Scientist: How does a small protein grip a surface where oily side chains lie among charged groups and exposed backbone? That is the problem posed by this site on an RNase H type-1 domain-containing protein from Acereae.

The target sequence is: MVRRAFRSTKSSVNGCRRKRVVQANCDIAIDKVNGKIGFGIIIRNCKRELMASCSQQVLANFSLKSAKFTAVCKSIIFSCDCGLILCSFEVDDANIVRWIANGDLRESDNGSVLEDIDSLVAKLGGVSFCHTNRVANRVAKGLANFALKCDDNTFWMEEVSSCVSDTVIG

The starting minibinder, 66 residues long, is: MSLAIYRRIFLHWMAKGYTEAGRNSLFRMAEFRAGMSRERFLRIYEKYKDDPEEAFEVFENIVLAQ

Modelled complex:
């Protein structure tokens, strides 16, 4: 048999493996007066159907940059905890995406959270990080804002959250 | 993530364990938490699938034993 030219396309490589691709969006909301940070995370399938979402309040005074890295880390862990892997993780800040891909900040105050992200990525394999626009991230922002109002973590599985259902579903 | 929230997610997928999708999500949770092979996951799942609360305790004991 003579060597055959192999044409690899994204569909031919992925079409043999029945992968489940989900999209995770995360965002933050900061209440500096009360020392609170809200985290919002939503996971949807390729048909944009809700698979899972959560909101979480943390009593902390993280910098904006640290809070955004923490949100990414929390979104990866939440996806794994829900059994929803093979995710594309989208944030509305292109700098965060660039800094995750780049090693330059590993020596900074954010180095430990970036190392945590690196460890999760290495463990999971096949995750990706993408920039998205603010409109596409509206639900995650709504969940983050809701988290500032509630002390307990809140989550939903395969249901539209009533607290953000009248907001734009991204 | 709190253990209480994790338990609710686990029981959510146990209720859908009759579907391939639900079982796959349960497996991915066990794989992430405990490094469990799919074969070991399925053996435990089949043994305890009719008692989701006991299933949760069995899987959590495996996580804690690491």
């Amino acid at each position: 048999m003579v060597r055959r030219a192999f044409r690899s396309t994204k569909s031919s490589v992925n079409g043999c493996r029945r992968k489940r691709v989900v999209q995770a969006n995360c965002d933050i909301a900061i209440d500096k007066v009360n020392g609170k940070i809200g985290f919002g995370i939503i996971i949807r399938n390729c048909k944009r159907e809700l698979m899972a979402s959560c909101s979480q309040q943390v009593l902390a005074n993280f910098s904006l940059k640290s809070a955004k890295f923490t949100a990414v880390c929390k979104s990866i862990i939440f996806s794994c905890d829900c059994g929803l892997i093979l995710c594309s993780f989208e944030v509305d800040d292109a700098n965060i995406v660039r800094w995750i891909a780049n090693g330059d900040l590993r020596e900074s105050d954010n180095g430990s959270v970036l190392e945590d992200i690196d460890s999760l990525v290495a463990k999971l394999g096949g995750v990706s990080f993408c920039h998205t626009n603010r409109v596409a991230n509206r639900v995650a922002k709504g969940l983050a804002n809701f988290a500032l109002k509630c002390d307990d973590n809140t989550f939903w599985m395969e249901e539209v959250s009533s607290c953000v259902s009248d907001t734009v579903i991204g | 993530m709190s253990l209480a929230i994790y338990r609710r997610i686990f029981l959510h997928w146990m209720a859908k364990g009759y579907t391939e999708a639900g079982r796959n999500s349960l497996f991915r949770m066990a794989e992430f938490r405990a490094g469990m092979s799919r074969e070991r996951f399925l053996r435990i799942y089949e043994k305890y699938k009719d008692d989701p609360e006991e299933a949760f305790e069995v899987f959590e004991n495996i996580v804690l034993a690491q």

Colleague: Every structure and binding effect we discuss is computed, with none measured at the bench. The binder's first helix lies across the target's Asp81, Cys82, Phe155, Met157 and Glu158. Its second helix runs past the target's Gly83 loop toward Leu120 and Lys123. Each mutant is compared with the reference, meaning the best binder so far.

Scientist: What does Ile5Glu, in the first helix, do?

Colleague: It underperforms the starting design in silico by a wide margin. Ile5 rests against the target's Phe155, whereas the glutamate mutant has no reliable predicted placement. Putting a charge against that aromatic ring is probably costly.

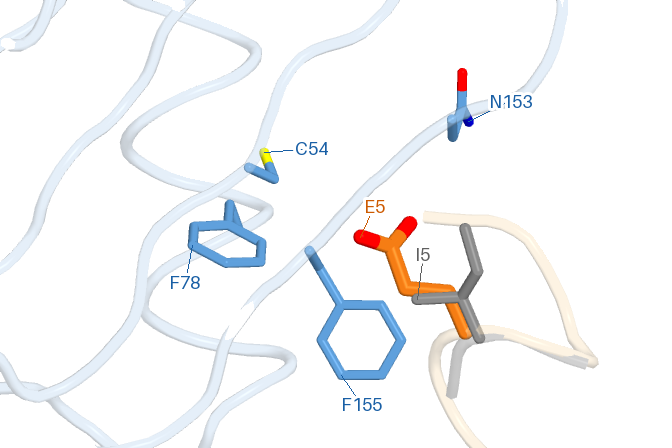
Ile5Glu overlaid on the earlier pose, with the old side chain gray, the new one orange and target residues, including Phe78 and Phe155, blue. Only one of the repeated predictions is pictured each time, with dashes for its possible hydrogen bonds; the text follows the consensus of the predictions, so the two can differ.

Scientist: And Ile5Phe?

Colleague: That outperforms the start in silico and becomes the reference. The ring keeps the contact with target Phe155 and also reaches Phe78 and Asp81, suggesting that it bridges a gap isoleucine cannot. Elsewhere, binder Tyr6 gains a hydrogen bond to target Asp81, while the binder's Met1 leaves Phe78 and Asp81 and its Ile9 leaves Phe155.

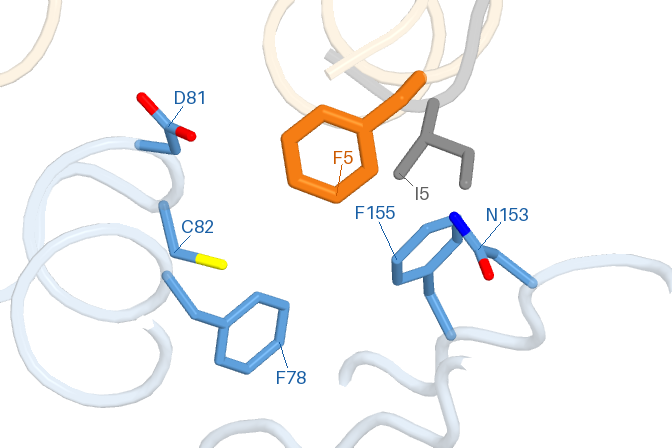
Ile5Phe with target Phe78, Asp81, Cys82 and Phe155.

Scientist: What about Trp13Arg, further along that helix?

Colleague: It underperforms badly in silico. Trp13 donates a hydrogen bond to the backbone of target Cys82 and lies against Leu84 and Met157. With arginine, no convincing complex emerges. Arginine can donate hydrogen bonds too, so the missing ingredient may be the broad, rigid indole surface.

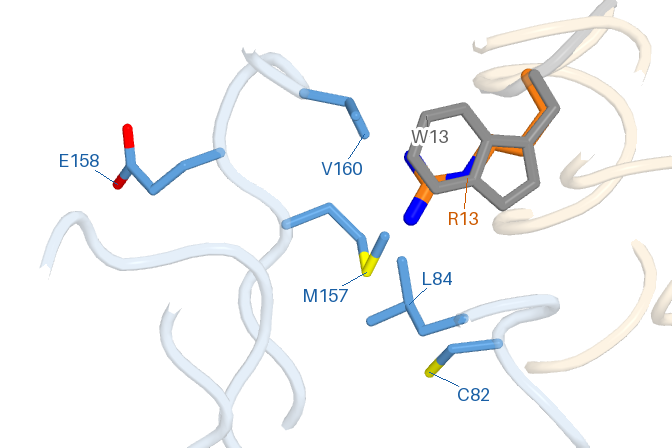
Trp13Arg overlaid on the earlier pose, with target Cys82, Leu84 and Met157.

Scientist: How does Ala30Val fare in the second helix?

Colleague: In silico, it greatly underperforms the reference. Neither residue makes lasting contact with the target, yet the binder shifts. Its Phe5 loses target Asp81, its Tyr6 loses the hydrogen bond there, and its Arg8 comes off Phe155. New contacts with target Asp81, Gly83 and Trp156 appear through other pairings. No direct contact explains the shift, though branched valine may disturb the binder's own helix or packing.

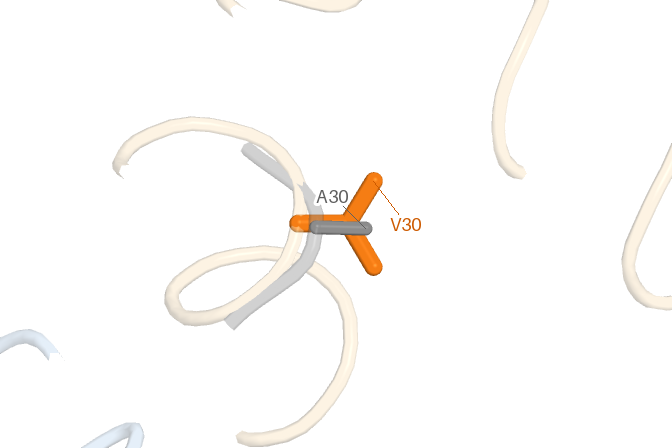
Ala30Val, with no target residue near enough to draw.

Scientist: Back in the first helix, what happens with Arg8Leu?

Colleague: The mutant underperforms heavily in silico. In the reference, Arg8 both leans on target Phe155 and hydrogen-bonds to its backbone. Leucine's side chain is shorter and cannot make that bond, which may be why the binder's position becomes uncertain.

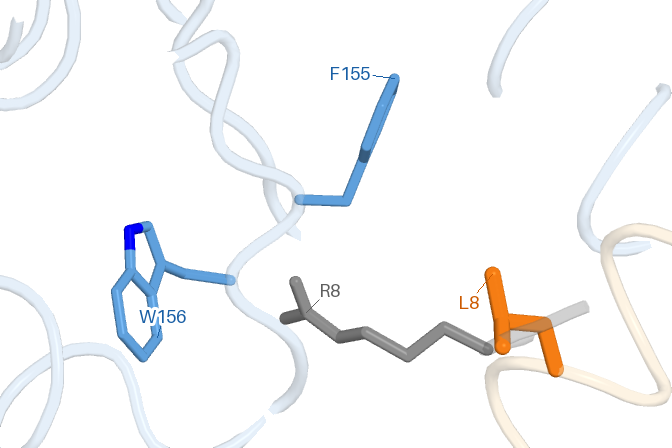
Arg8Leu beside target Phe155 and Trp156.

Scientist: And Ser25Thr, in the second helix?

Colleague: It underperforms in silico, and the drop is large. Ser25 sits against target Gly83 and hydrogen-bonds to its backbone. Threonine keeps the hydroxyl, but no dependable binding arrangement is predicted. Its added methyl probably fits poorly so close to the target's main chain.

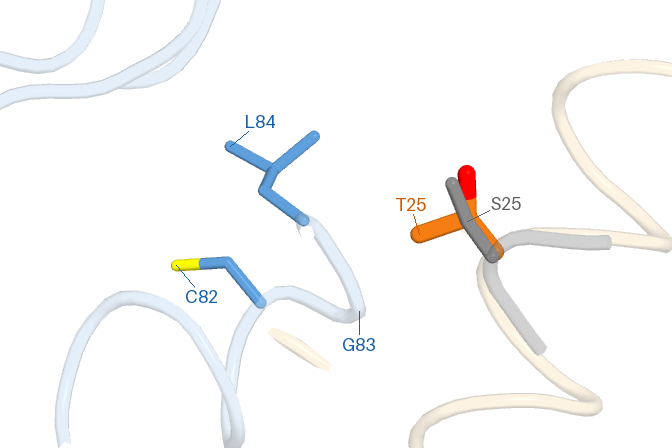
Ser25Thr beside target Cys82, Gly83 and Leu84.

Scientist: What does Arg8Lys give?

Colleague: A mutant that underperforms in silico, though less severely than the leucine one. Lysine gives up both interactions with target Phe155 and only grazes Met157. The binder moves, its Met1 returning to target Phe78 and Asp81 as its Phe5 loses Asp81. Positive charge alone seems a poor substitute for arginine's flat, hydrogen-bonding guanidinium group.

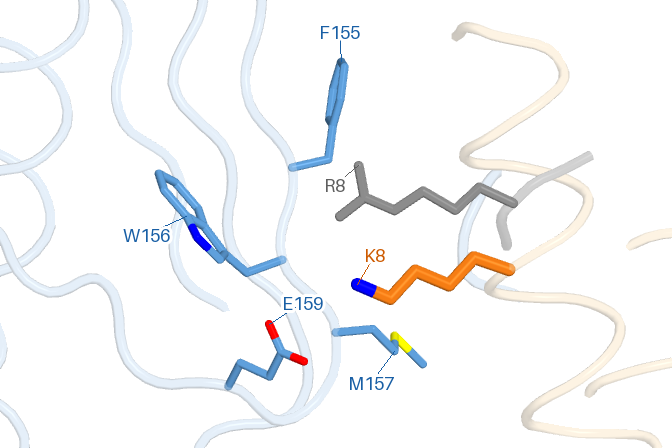
Arg8Lys with target Phe155, Trp156, Met157 and Glu159.

Scientist: How about Ser25Met?

Colleague: It underperforms the reference in silico. Methionine trades serine's hold on target Gly83 for contact with Cys82, and the binder repositions. Its Trp13 and Tyr18 reach target Met51, but its Arg28 loses Gly83 and Ile85, and its Phe32 loses Cys80. The longer side chain may displace the second helix, while being flexible enough to do less harm than threonine.

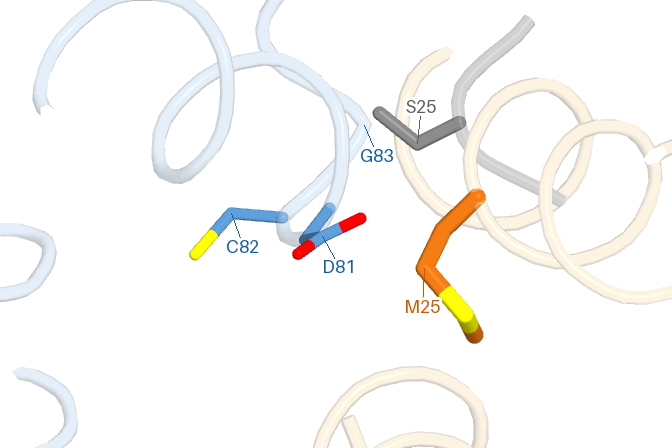
Ser25Met with target Asp81, Cys82 and Gly83, the old binder overlaid on the new pose.

Scientist: What is the result of Phe5Val?

Colleague: Valine underperforms phenylalanine in silico. It touches only Phe155 on the target, giving up Phe78 and Asp81. The binder's Met1 and Ile9 recover contacts with Asp81 and Phe155, respectively, but apparently cannot compensate. Like isoleucine, valine seems too short to span this patch.

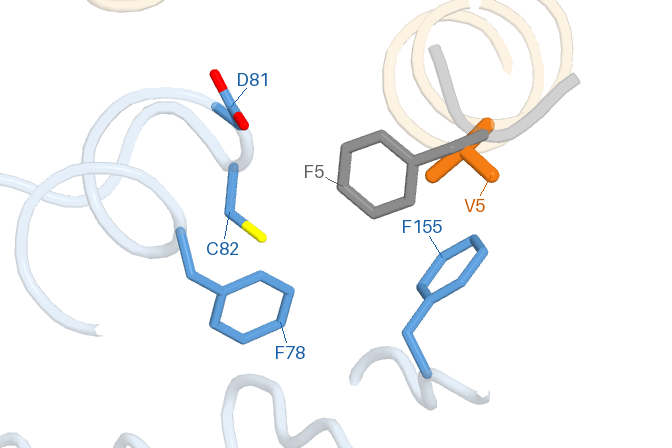
Phe5Val with target Phe78, Asp81, Cys82 and Phe155.

Scientist: And Phe32Lys, in the second helix?

Colleague: That one underperforms by a long way in silico. Phe32 nestles against target Cys80, Leu120 and Lys123, and its backbone hydrogen-bonds to Lys123. The mutant cannot be placed with confidence. Lysine presumably covers the nonpolar surface poorly and brings like charges together.

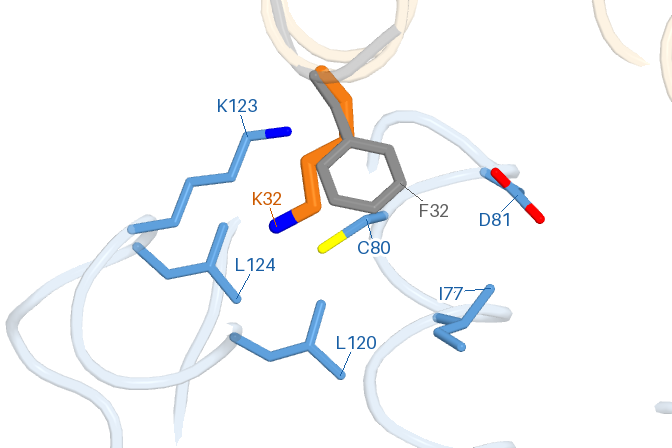
Phe32Lys overlaid on the earlier pose, with target Cys80, Leu120 and Lys123.

Scientist: What about Phe32Trp?

Colleague: It also underperforms sharply in silico. Where phenylalanine fits against target Cys80, Leu120 and Lys123, tryptophan yields no trustworthy complex. Being aromatic appears insufficient, and the larger ring system may not fit.

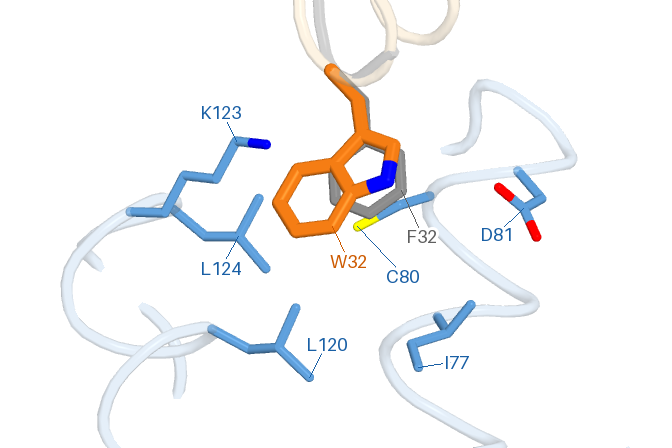
Phe32Trp overlaid on the earlier pose, with target Cys80, Leu120, Lys123 and Leu124.

Scientist: How does Tyr6Arg do in the first helix?

Colleague: In silico, it underperforms. Tyr6 touches target Asp81 and hydrogen-bonds to it. Arginine could in principle form a salt bridge there, but it lies against Cys82 instead. The binder shifts, and its Ser25 no longer presses against target Gly83. A ring may present a hydrogen-bonding group here better than a flexible chain does.

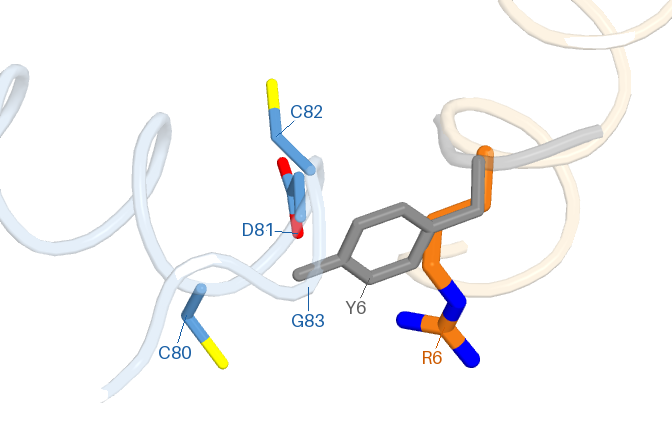
Tyr6Arg with target Asp81, Cys82 and Gly83, the old binder overlaid on the new pose.

Scientist: And Arg8Ile?

Colleague: Isoleucine underperforms arginine by a large margin in silico. As with leucine, the side chain cannot bond to the backbone of target Phe155, and the predicted placement is unreliable. Together with lysine, these mutants suggest that the position needs arginine's combination of reach and hydrogen bonding.

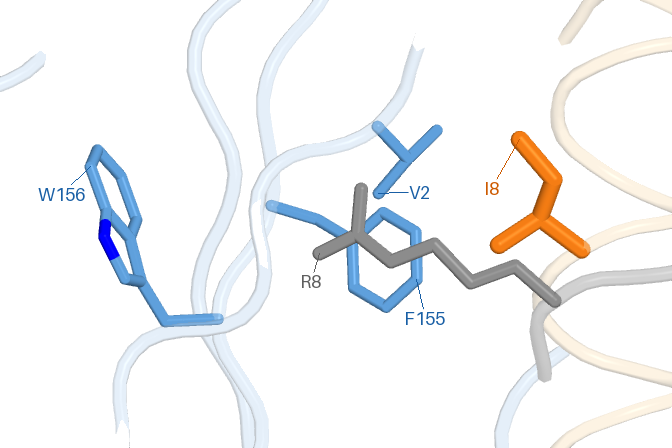
Arg8Ile with target Val2, Phe155 and Trp156.

Scientist: What does Arg28Tyr do in the second helix?

Colleague: It outperforms the reference in silico and is carried forward with Phe5. Tyrosine touches the same target residues as arginine, Gly83 and Ile85, while binder Ile9 regains target Phe155. Those contacts hardly explain the gain, but a rigid, uncharged ring may cover this nonpolar stretch of loop better.

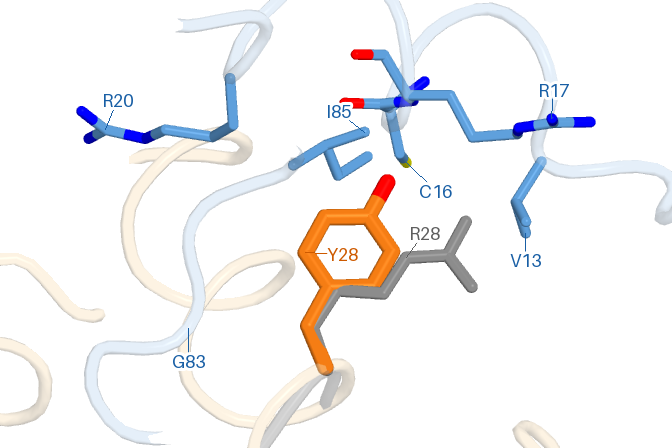
Arg28Tyr with target Arg20, Gly83 and Ile85, the old binder overlaid on the new pose.

Scientist: How does Phe32Glu compare?

Colleague: It severely underperforms the new reference in silico. Phe32 rests on target Cys80 and Leu120, and replacing it leaves no well-defined complex. Glutamate might have paired with the target's nearby Lys123, but both charges fare poorly here, pointing to a need for nonpolar fit.

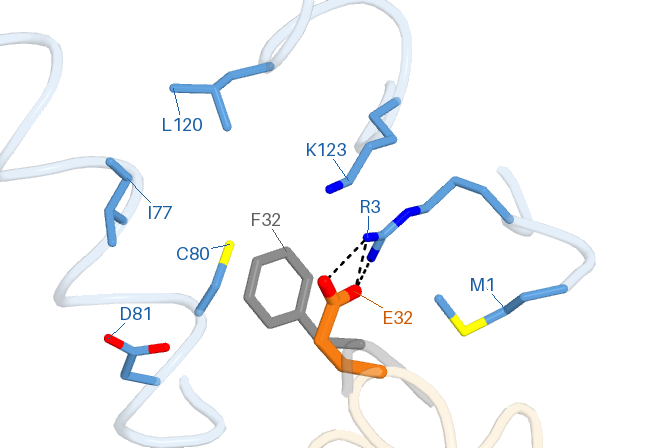
Phe32Glu with target Cys80, Asp81, Leu120 and Lys123.

Scientist: What about Tyr6His?

Colleague: This mutant outperforms the reference in silico and replaces it. Histidine keeps both the contact and the hydrogen bond with target Asp81 while the binder resettles. Binder Met1, Trp13 and Asn24 gain contacts with target Asp81, Met51 and Gly83, respectively. Binder Ile9 leaves Phe155, and Ser25 loses both interactions with Gly83. The smaller ring may allow better overall seating while preserving the bond.

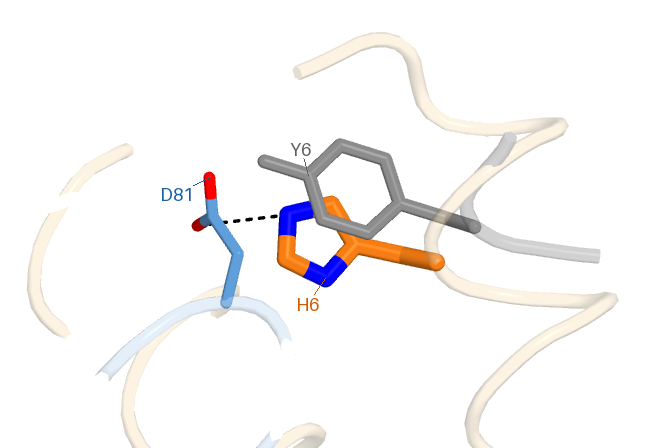
Tyr6His beside target Asp81.

Scientist: Which design comes out best overall?

Colleague: The one carrying Ile5Phe, Tyr6His and Arg28Tyr. It far outperforms the start in silico, and its interface is predicted with confidence.

Its sequence is: MSLAFHRRIFLHWMAKGYTEAGRNSLFYMAEFRAGMSRERFLRIYEKYKDDPEEAFEVFENIVLAQ

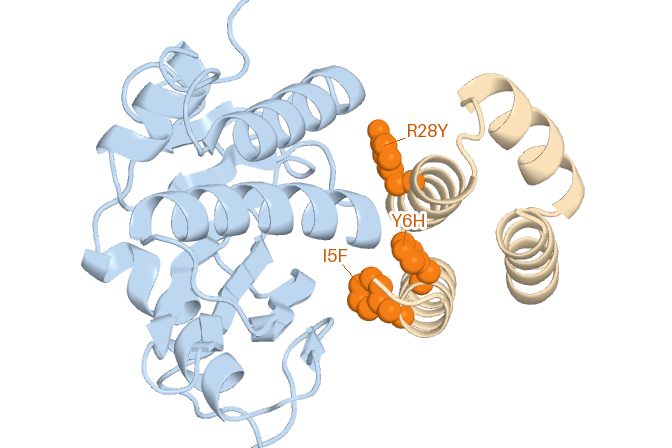
The final complex, with the target pale blue, the binder pale orange and the side chains from Ile5Phe, Tyr6His and Arg28Tyr as orange spheres.

Scientist: So what does this target want from a binder?

Colleague: On the binder's first helix, the predictions favor phenylalanine at position 5, spanning target Phe78 and Phe155, and a hydrogen-bonding ring at 6, preferably histidine, facing Asp81. They favor arginine at 8 against target Phe155, and tryptophan at 13, bonding to the Cys82 backbone while covering Met51 and Leu84. Binder Lys16 forms a salt bridge with target Glu158, as does Glu31 in the second helix with target Lys123, though no mutant tests either.

On the second helix, they favor a small serine at 25, which ends up bonded to the backbone of target Asp81. Tyrosine suits position 28, lying on target Cys80, Ile85 and Leu124, and phenylalanine suits 32, beside Cys80.

The predictions argue against the charged replacements tried at 5, 6, 13 and 32, against short branched side chains at 5, and against swapping arginine at 8 even for lysine. They also favor avoiding extra bulk at 25 and 32, and at Ala30, even though that binder residue has no steady contact with the target.